The target is a bacterial 3-hydroxyacyl-CoA dehydrogenase NAD-binding domain-containing protein.

Target sequence: MSSIHKVTVLGTGVLGSQIAFQTAFSGFDVVAYDIRDEILEKAKSLFSSLAETYKQDGVAGAAEGKAEKALENLTYSSDLADAVKDADLVIEAIPEVLKLK

Starting antibody Fv, numbered sequentially along VH and along VL: VH: EVQLQESGPSLVKPSQTLSLTCSVTGDSINNRSWSWIRKFPGNKLEYMGYILFDGSTIYHPSLKSRISITRDTSKNQYYLQLNSVTTEDTATYYCARRPPDYWGQGTSVTVSS VL: DIVLTQSPATLSVTPGDSVSLSCRASQSVDERLHWYQQKSHESPRLLIKYASTLMSGIPSRFSGSGSGTDFTLSINSVETEDFGMYFCQQDDDTPRTFGGGTKLEIK

All structures and binding outcomes here come from computation rather than measurement.

What would you expect if VH N31Q were applied to the binder? Expect much weaker predicted binding. In CDR-H1, N31 hydrogen-bonds to target K44, rests against target Y76 and pairs its backbone with that strand residue's backbone. The mutant cannot be placed reliably on the target. Glutamine keeps the amide but adds a methylene, so the site probably needs the shorter reach of asparagine.

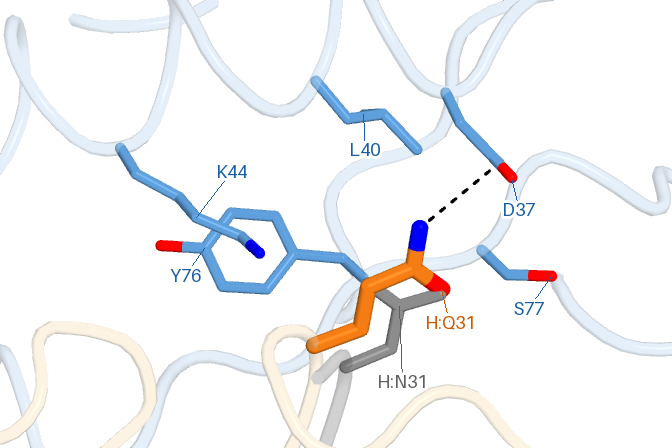
VH N31Q near target K44 and Y76, with the old side chain in gray, the new one in orange and target residues in blue. Only one of the repeated predictions is pictured each time, with dashes for its possible hydrogen bonds; the text follows the consensus of the predictions, so the two can differ.

Does VL Y50R improve binding, or is it a liability? It is predicted to be a serious liability. This CDR-L2 tyrosine lies against target H5 and D29 and hydrogen-bonds to D29. With arginine, no dependable binding mode emerges. A positive charge might seem to suit the aspartate, but it apparently cannot replace a flat ring bearing a hydroxyl.

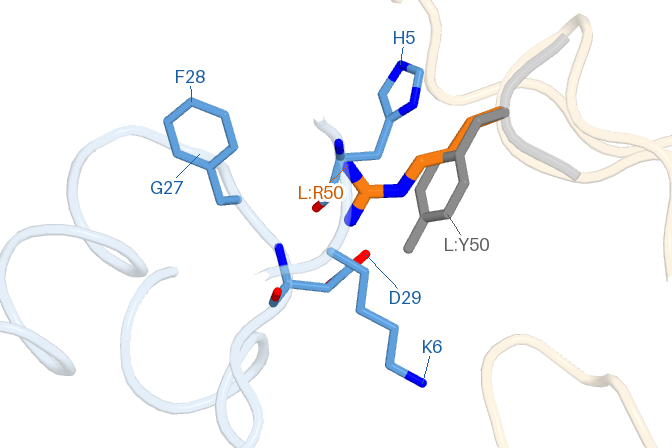
VL Y50R, overlaid on the parent's pose, near target H5, K6 and D29.

Tell me if VL D93W compromises binding. Yes, predicted binding is badly compromised. D93 in CDR-L3 forms a salt bridge with K69 on a target helix, and the mutant's placement is uncertain. Tryptophan removes the charge and adds a bulky ring, and either change could be responsible.

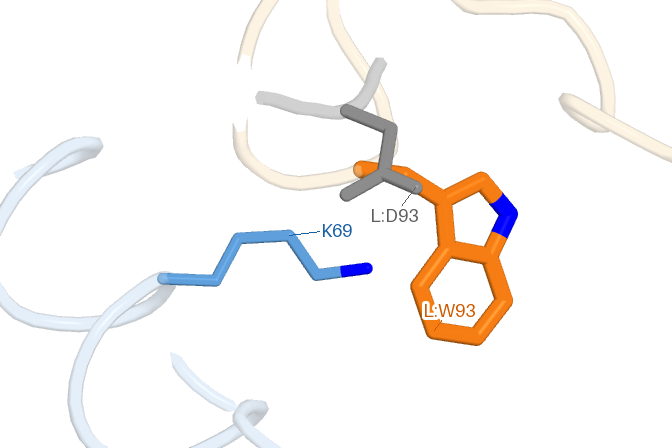
VL D93W beside target K69.

I would be grateful to learn whether the VH N30T mutant is expected to keep, gain or lose binding. It is expected to gain binding. In CDR-H1, N30 hydrogen-bonds to target K44 only through its backbone. Threonine keeps that bond and adds a side-chain bond, plausibly because its hydroxyl is better placed for the lysine. Elsewhere, the backbone of VL D92 gains a hydrogen bond to target K69. VH N30T joins the parent sequence, the best design so far, against which each new mutant is compared.

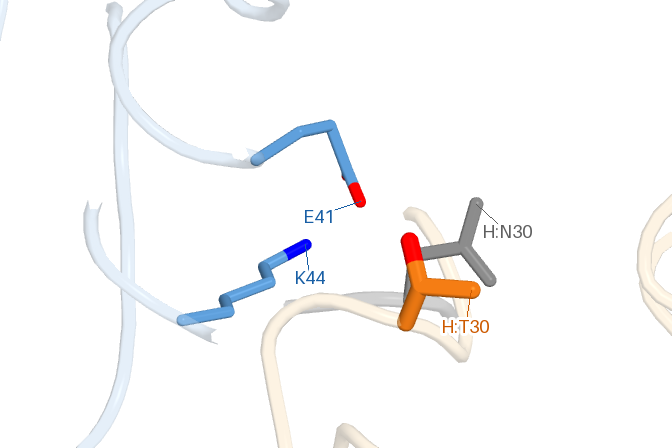
VH N30T beside target E41 and K44.

Estimate whether VL R96D improves, impairs or maintains binding. It likely improves binding, according to the prediction. The substitution turns a CDR-L3 salt bridge with target E72 into a close approach of like charges, which looks costly. However, VH R98 now takes over the bridge to E72, though it also comes near target K69, and the backbone hydrogen bond to K69 shifts from VL D92 to VL D91. Removing an arginine may relieve crowding of positive charges and let the other serve E72 better. VL R96D is carried forward.

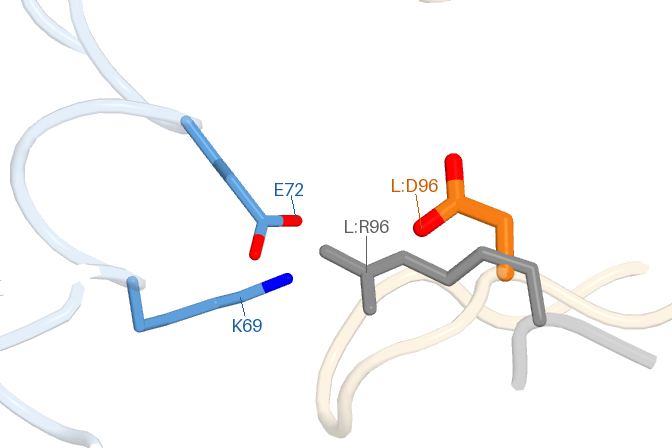
VL R96D near target K69 and E72.

What would you expect from VL Y50K? Expect far weaker binding in the model. The parent's tyrosine still rests on target H5 and donates a hydrogen bond to target D29, whereas the lysine mutant finds no convincing position. Arginine fares similarly, which suggests that a flexible cation is a poor stand-in for this ring.

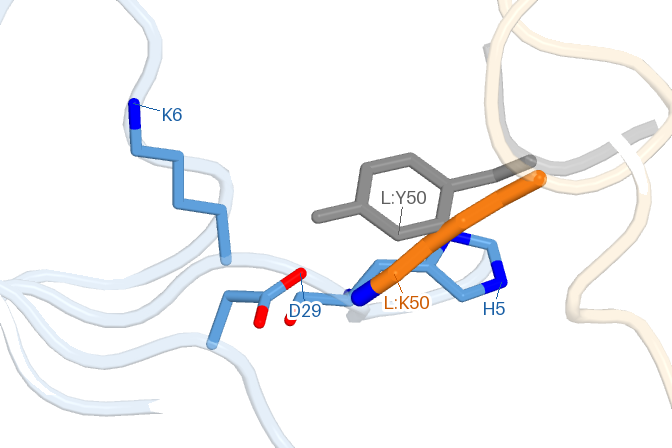
VL Y50K, overlaid on the parent's pose, near target H5, K6 and D29.

Is VH F53K + VL Y50H an improvement or a liability? The prediction makes it a major liability. F53 in CDR-H2 nestles against target K44, L71 and Y76, while VL Y50 engages target H5 and D29. The mutant has no trustworthy modelled complex. Lysine brings charge into a largely nonpolar patch beside another lysine, and histidine lacks tyrosine's reach. Both could hurt, and their effects cannot be separated here.

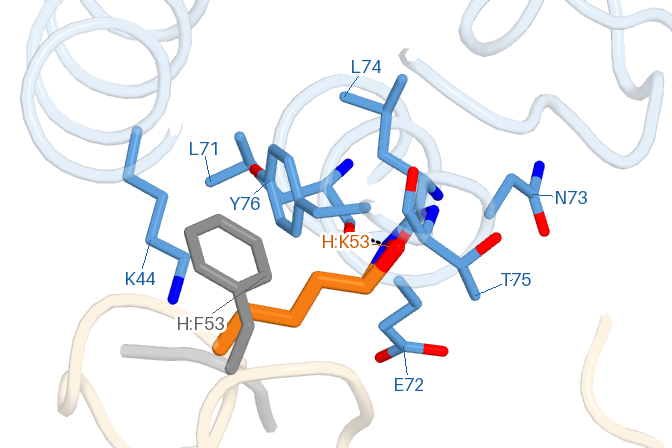
VH F53K among target residues including K44, L71 and Y76.

Tell me whether binding survives VH F53H + VL D92E. Predicted binding is severely compromised. The parent's F53 fills the patch formed by target K44, L71 and Y76, while D92 in CDR-L3 only grazes target K69. The mutant's orientation is unresolved. A smaller, more polar ring at VH 53 is the natural suspect, but the longer acid at VL 92 may also contribute.

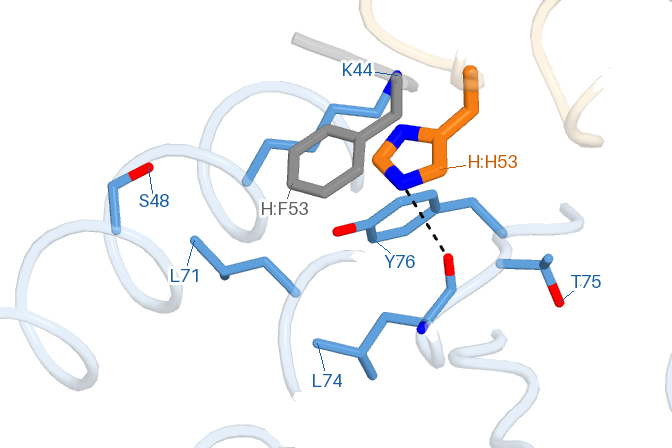
VH F53H near target K44, L71 and Y76.

I would be glad to learn whether VH P99R should keep, gain or lose binding. It is predicted to gain. The CDR-H3 proline makes no consistent contact with the target, whereas arginine reaches target D29 and forms a salt bridge. The benefit probably comes from giving this strand aspartate another partner while its existing ones stay in place. VH P99R enters the parent sequence.

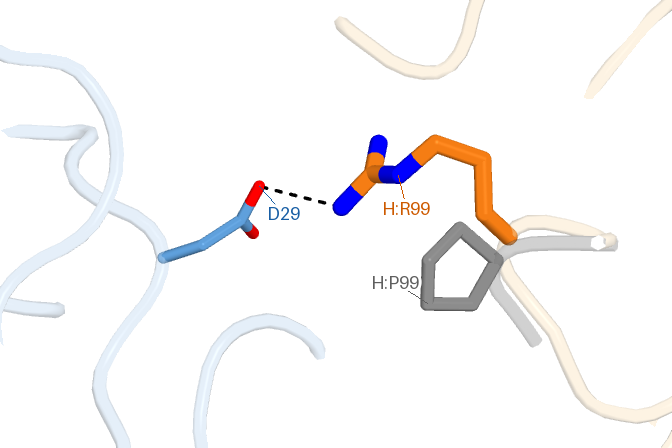
VH P99R beside target D29.

Estimate the effect of VH D54T: does it improve, impair or maintain binding? It likely impairs binding greatly, as computed. Aspartate and threonine at this CDR-H2 position both only brush target S48, and the mutant even gains packing between VH Y50 and target E72. The contacts do not explain the loss.

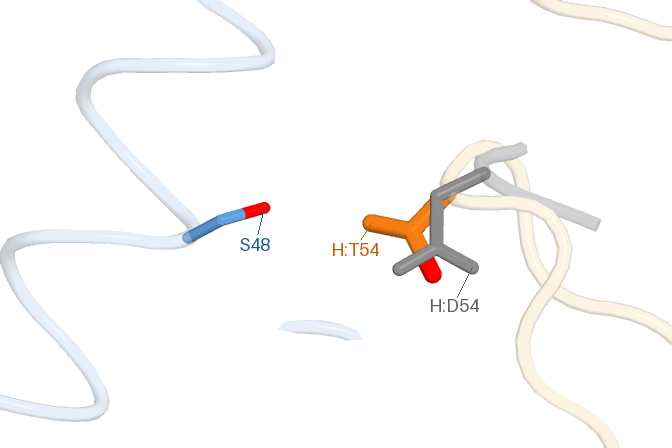
VH D54T beside target S48.

What would you expect if VH R98K were applied? Expect weaker predicted binding. R98 in CDR-H3 forms a salt bridge with target E72 and hydrogen-bonds to its backbone. Lysine merely rests against E72 and remains near the like charge of target K69. VL T94 also loses its hydrogen bond to E72. New contacts from VH Y50, L52 and D54 evidently do not compensate. Arginine's broad guanidinium group seems better able to hold side chain and backbone together.

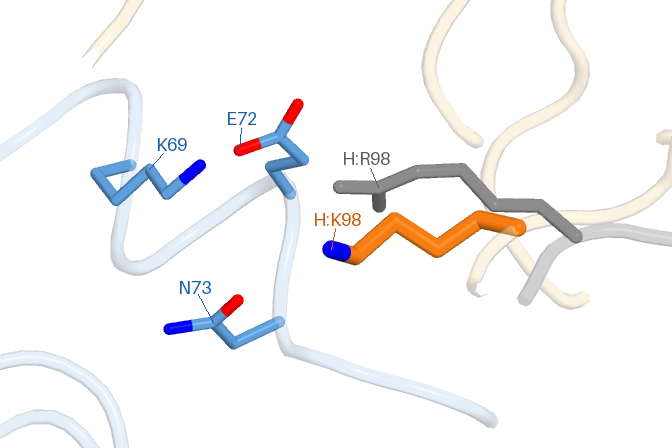
VH R98K near target K69, E72 and N73.

Does VH R98K + VL R32I help binding, or is it a liability? It is a severe liability in the prediction. Besides disturbing the hold on target E72, it removes a CDR-L1 arginine that forms a salt bridge with target D29 and hydrogen-bonds to target N73 and the backbone of G27. Isoleucine's side chain can make none of these bonds, and no reliable complex is found. Since VH R98K alone costs less, VL R32I probably adds damage of its own.

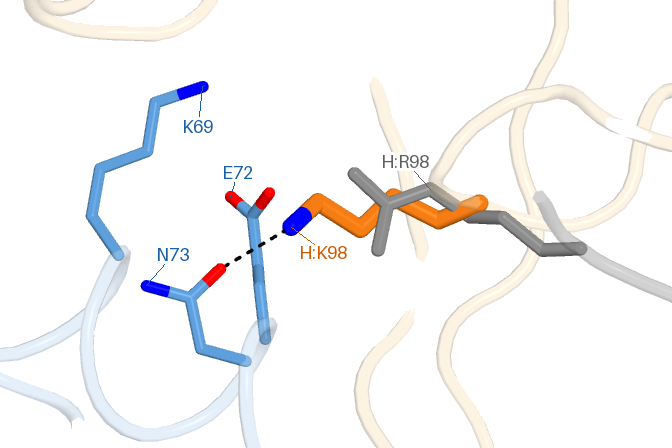
VH R98K from the paired substitution, near target K69, E72 and N73.

Tell me if VH F53Y + VL E31D compromises binding. Yes, modelled binding falls sharply. Both substitutions look conservative, yet the mutant cannot be positioned with any certainty. Tyrosine adds a hydroxyl where F53 meets target K44, L71 and Y76. Aspartate shortens a CDR-L1 side chain that hydrogen-bonds to target S3 and H5 and lies against H5. Either site may demand a close fit, but the pair does not reveal which.

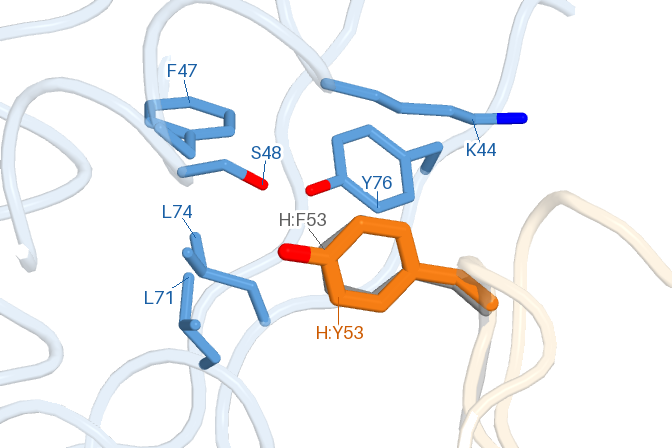
VH F53Y surrounded by target residues including K44, L71 and Y76.

I would be grateful to know whether VL E31K is expected to keep, gain or lose binding. It is expected to lose a great deal. Lysine still leans on target H5, but the glutamate's hydrogen bonds to target S3 and H5 disappear. Gains elsewhere, including a salt bridge from VL D96 to target K69, do not rescue it. This end of the target chain seems to want a hydrogen-bond acceptor, which lysine's side chain cannot supply.

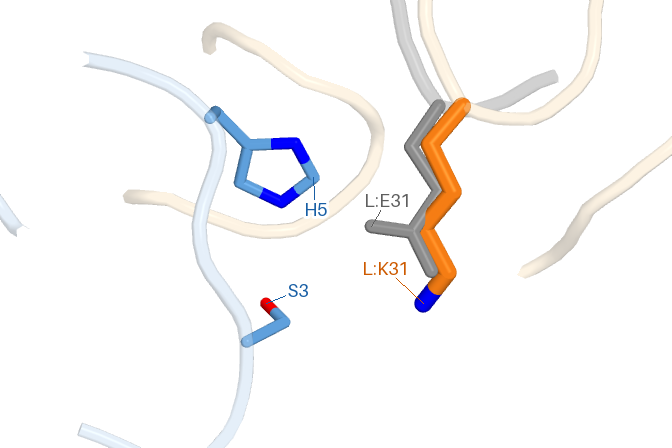
VL E31K beside target S3 and H5.

Estimate whether VH R99K + VL T94S improves, impairs or maintains binding. The prediction is that it likely improves. Lysine preserves the salt bridge to target D29. Serine in CDR-L3 preserves the hydrogen bond to target E72 but gives up threonine's packing there, and VL R32 now lies near the like charge of target K69. These contacts offer no clear reason for the gain, and neither substitution can be credited alone. Both are carried forward.

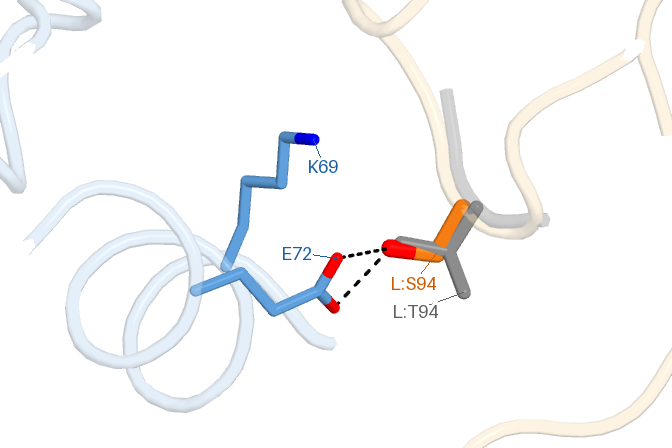
VL T94S near target K69 and E72.

What would you expect from VH N31I + VL D91E? Expect a steep drop in predicted binding. Isoleucine lacks the amide with which N31 bonds to target K44, and its branching could disturb the backbone pairing with target Y76. Glutamate lengthens a CDR-L3 acid that already sits near target D29 and whose backbone bonds to target K69. No credible arrangement of the complex results. The earlier loss with VH N31Q casts suspicion on that position, though VL D91E may share the blame.

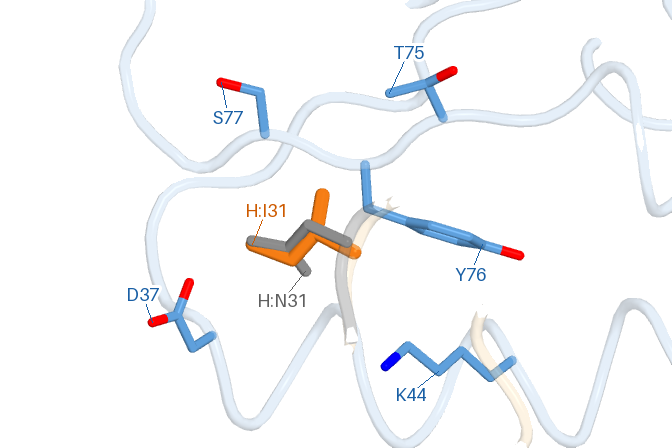
VH N31I near target K44, T75 and Y76.

The best design overall carries VH N30T + VH P99K + VL T94S + VL R96D. It is predicted to bind far better than the starting antibody, and its interface is modelled with confidence.

Final sequence: VH: EVQLQESGPSLVKPSQTLSLTCSVTGDSITNRSWSWIRKFPGNKLEYMGYILFDGSTIYHPSLKSRISITRDTSKNQYYLQLNSVTTEDTATYYCARRKPDYWGQGTSVTVSS VL: DIVLTQSPATLSVTPGDSVSLSCRASQSVDERLHWYQQKSHESPRLLIKYASTLMSGIPSRFSGSGSGTDFTLSINSVETEDFGMYFCQQDDDSPDTFGGGTKLEIK

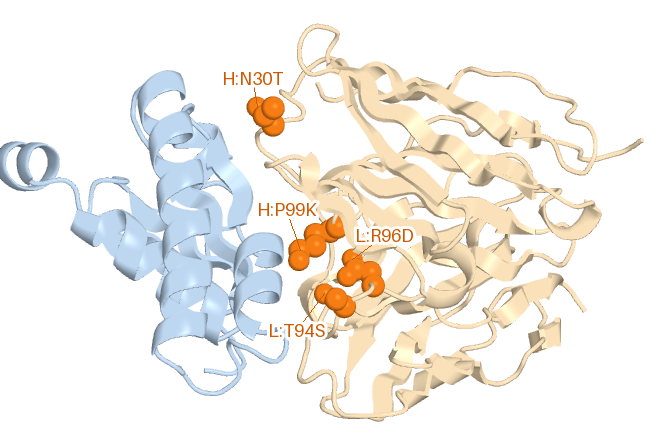
The whole final complex, with the target in pale blue, the binder in pale orange and side chains that differ from the start as orange spheres.

Around target K44, L71 and Y76, the predictions favor compact polar side chains beside a nonpolar ring: threonine at VH 30, asparagine at VH 31 and phenylalanine at VH 53, although that ring is only ever replaced alongside another substitution. Nearby, VH R32 pairs with target D82.

At target E72 they favor arginine at VH 98, supported by hydroxyls from VH Y50 and VL S94 and by packing from VH L52 and I58. Aspartate is preferred to another arginine at VL 96. Near target K69, VL 93 does better as aspartate than as tryptophan.

At target D29 they favor positive partners at VL 32 and VH 99, where either arginine or lysine makes the bridge, together with tyrosine at VL 50. Target H5 suits that tyrosine's ring and a glutamate at VL 31, while framework VL K49 pairs with target D86.

The predictions argue against cations at VL 31 or VL 50, a longer amide at VH 31, lysine at VH 98, isoleucine at VL 32 and threonine at VH 54. They favor adding polar bonds where a side chain is idle while preserving the shapes that already fit, since complementary charge alone does not ensure a gain.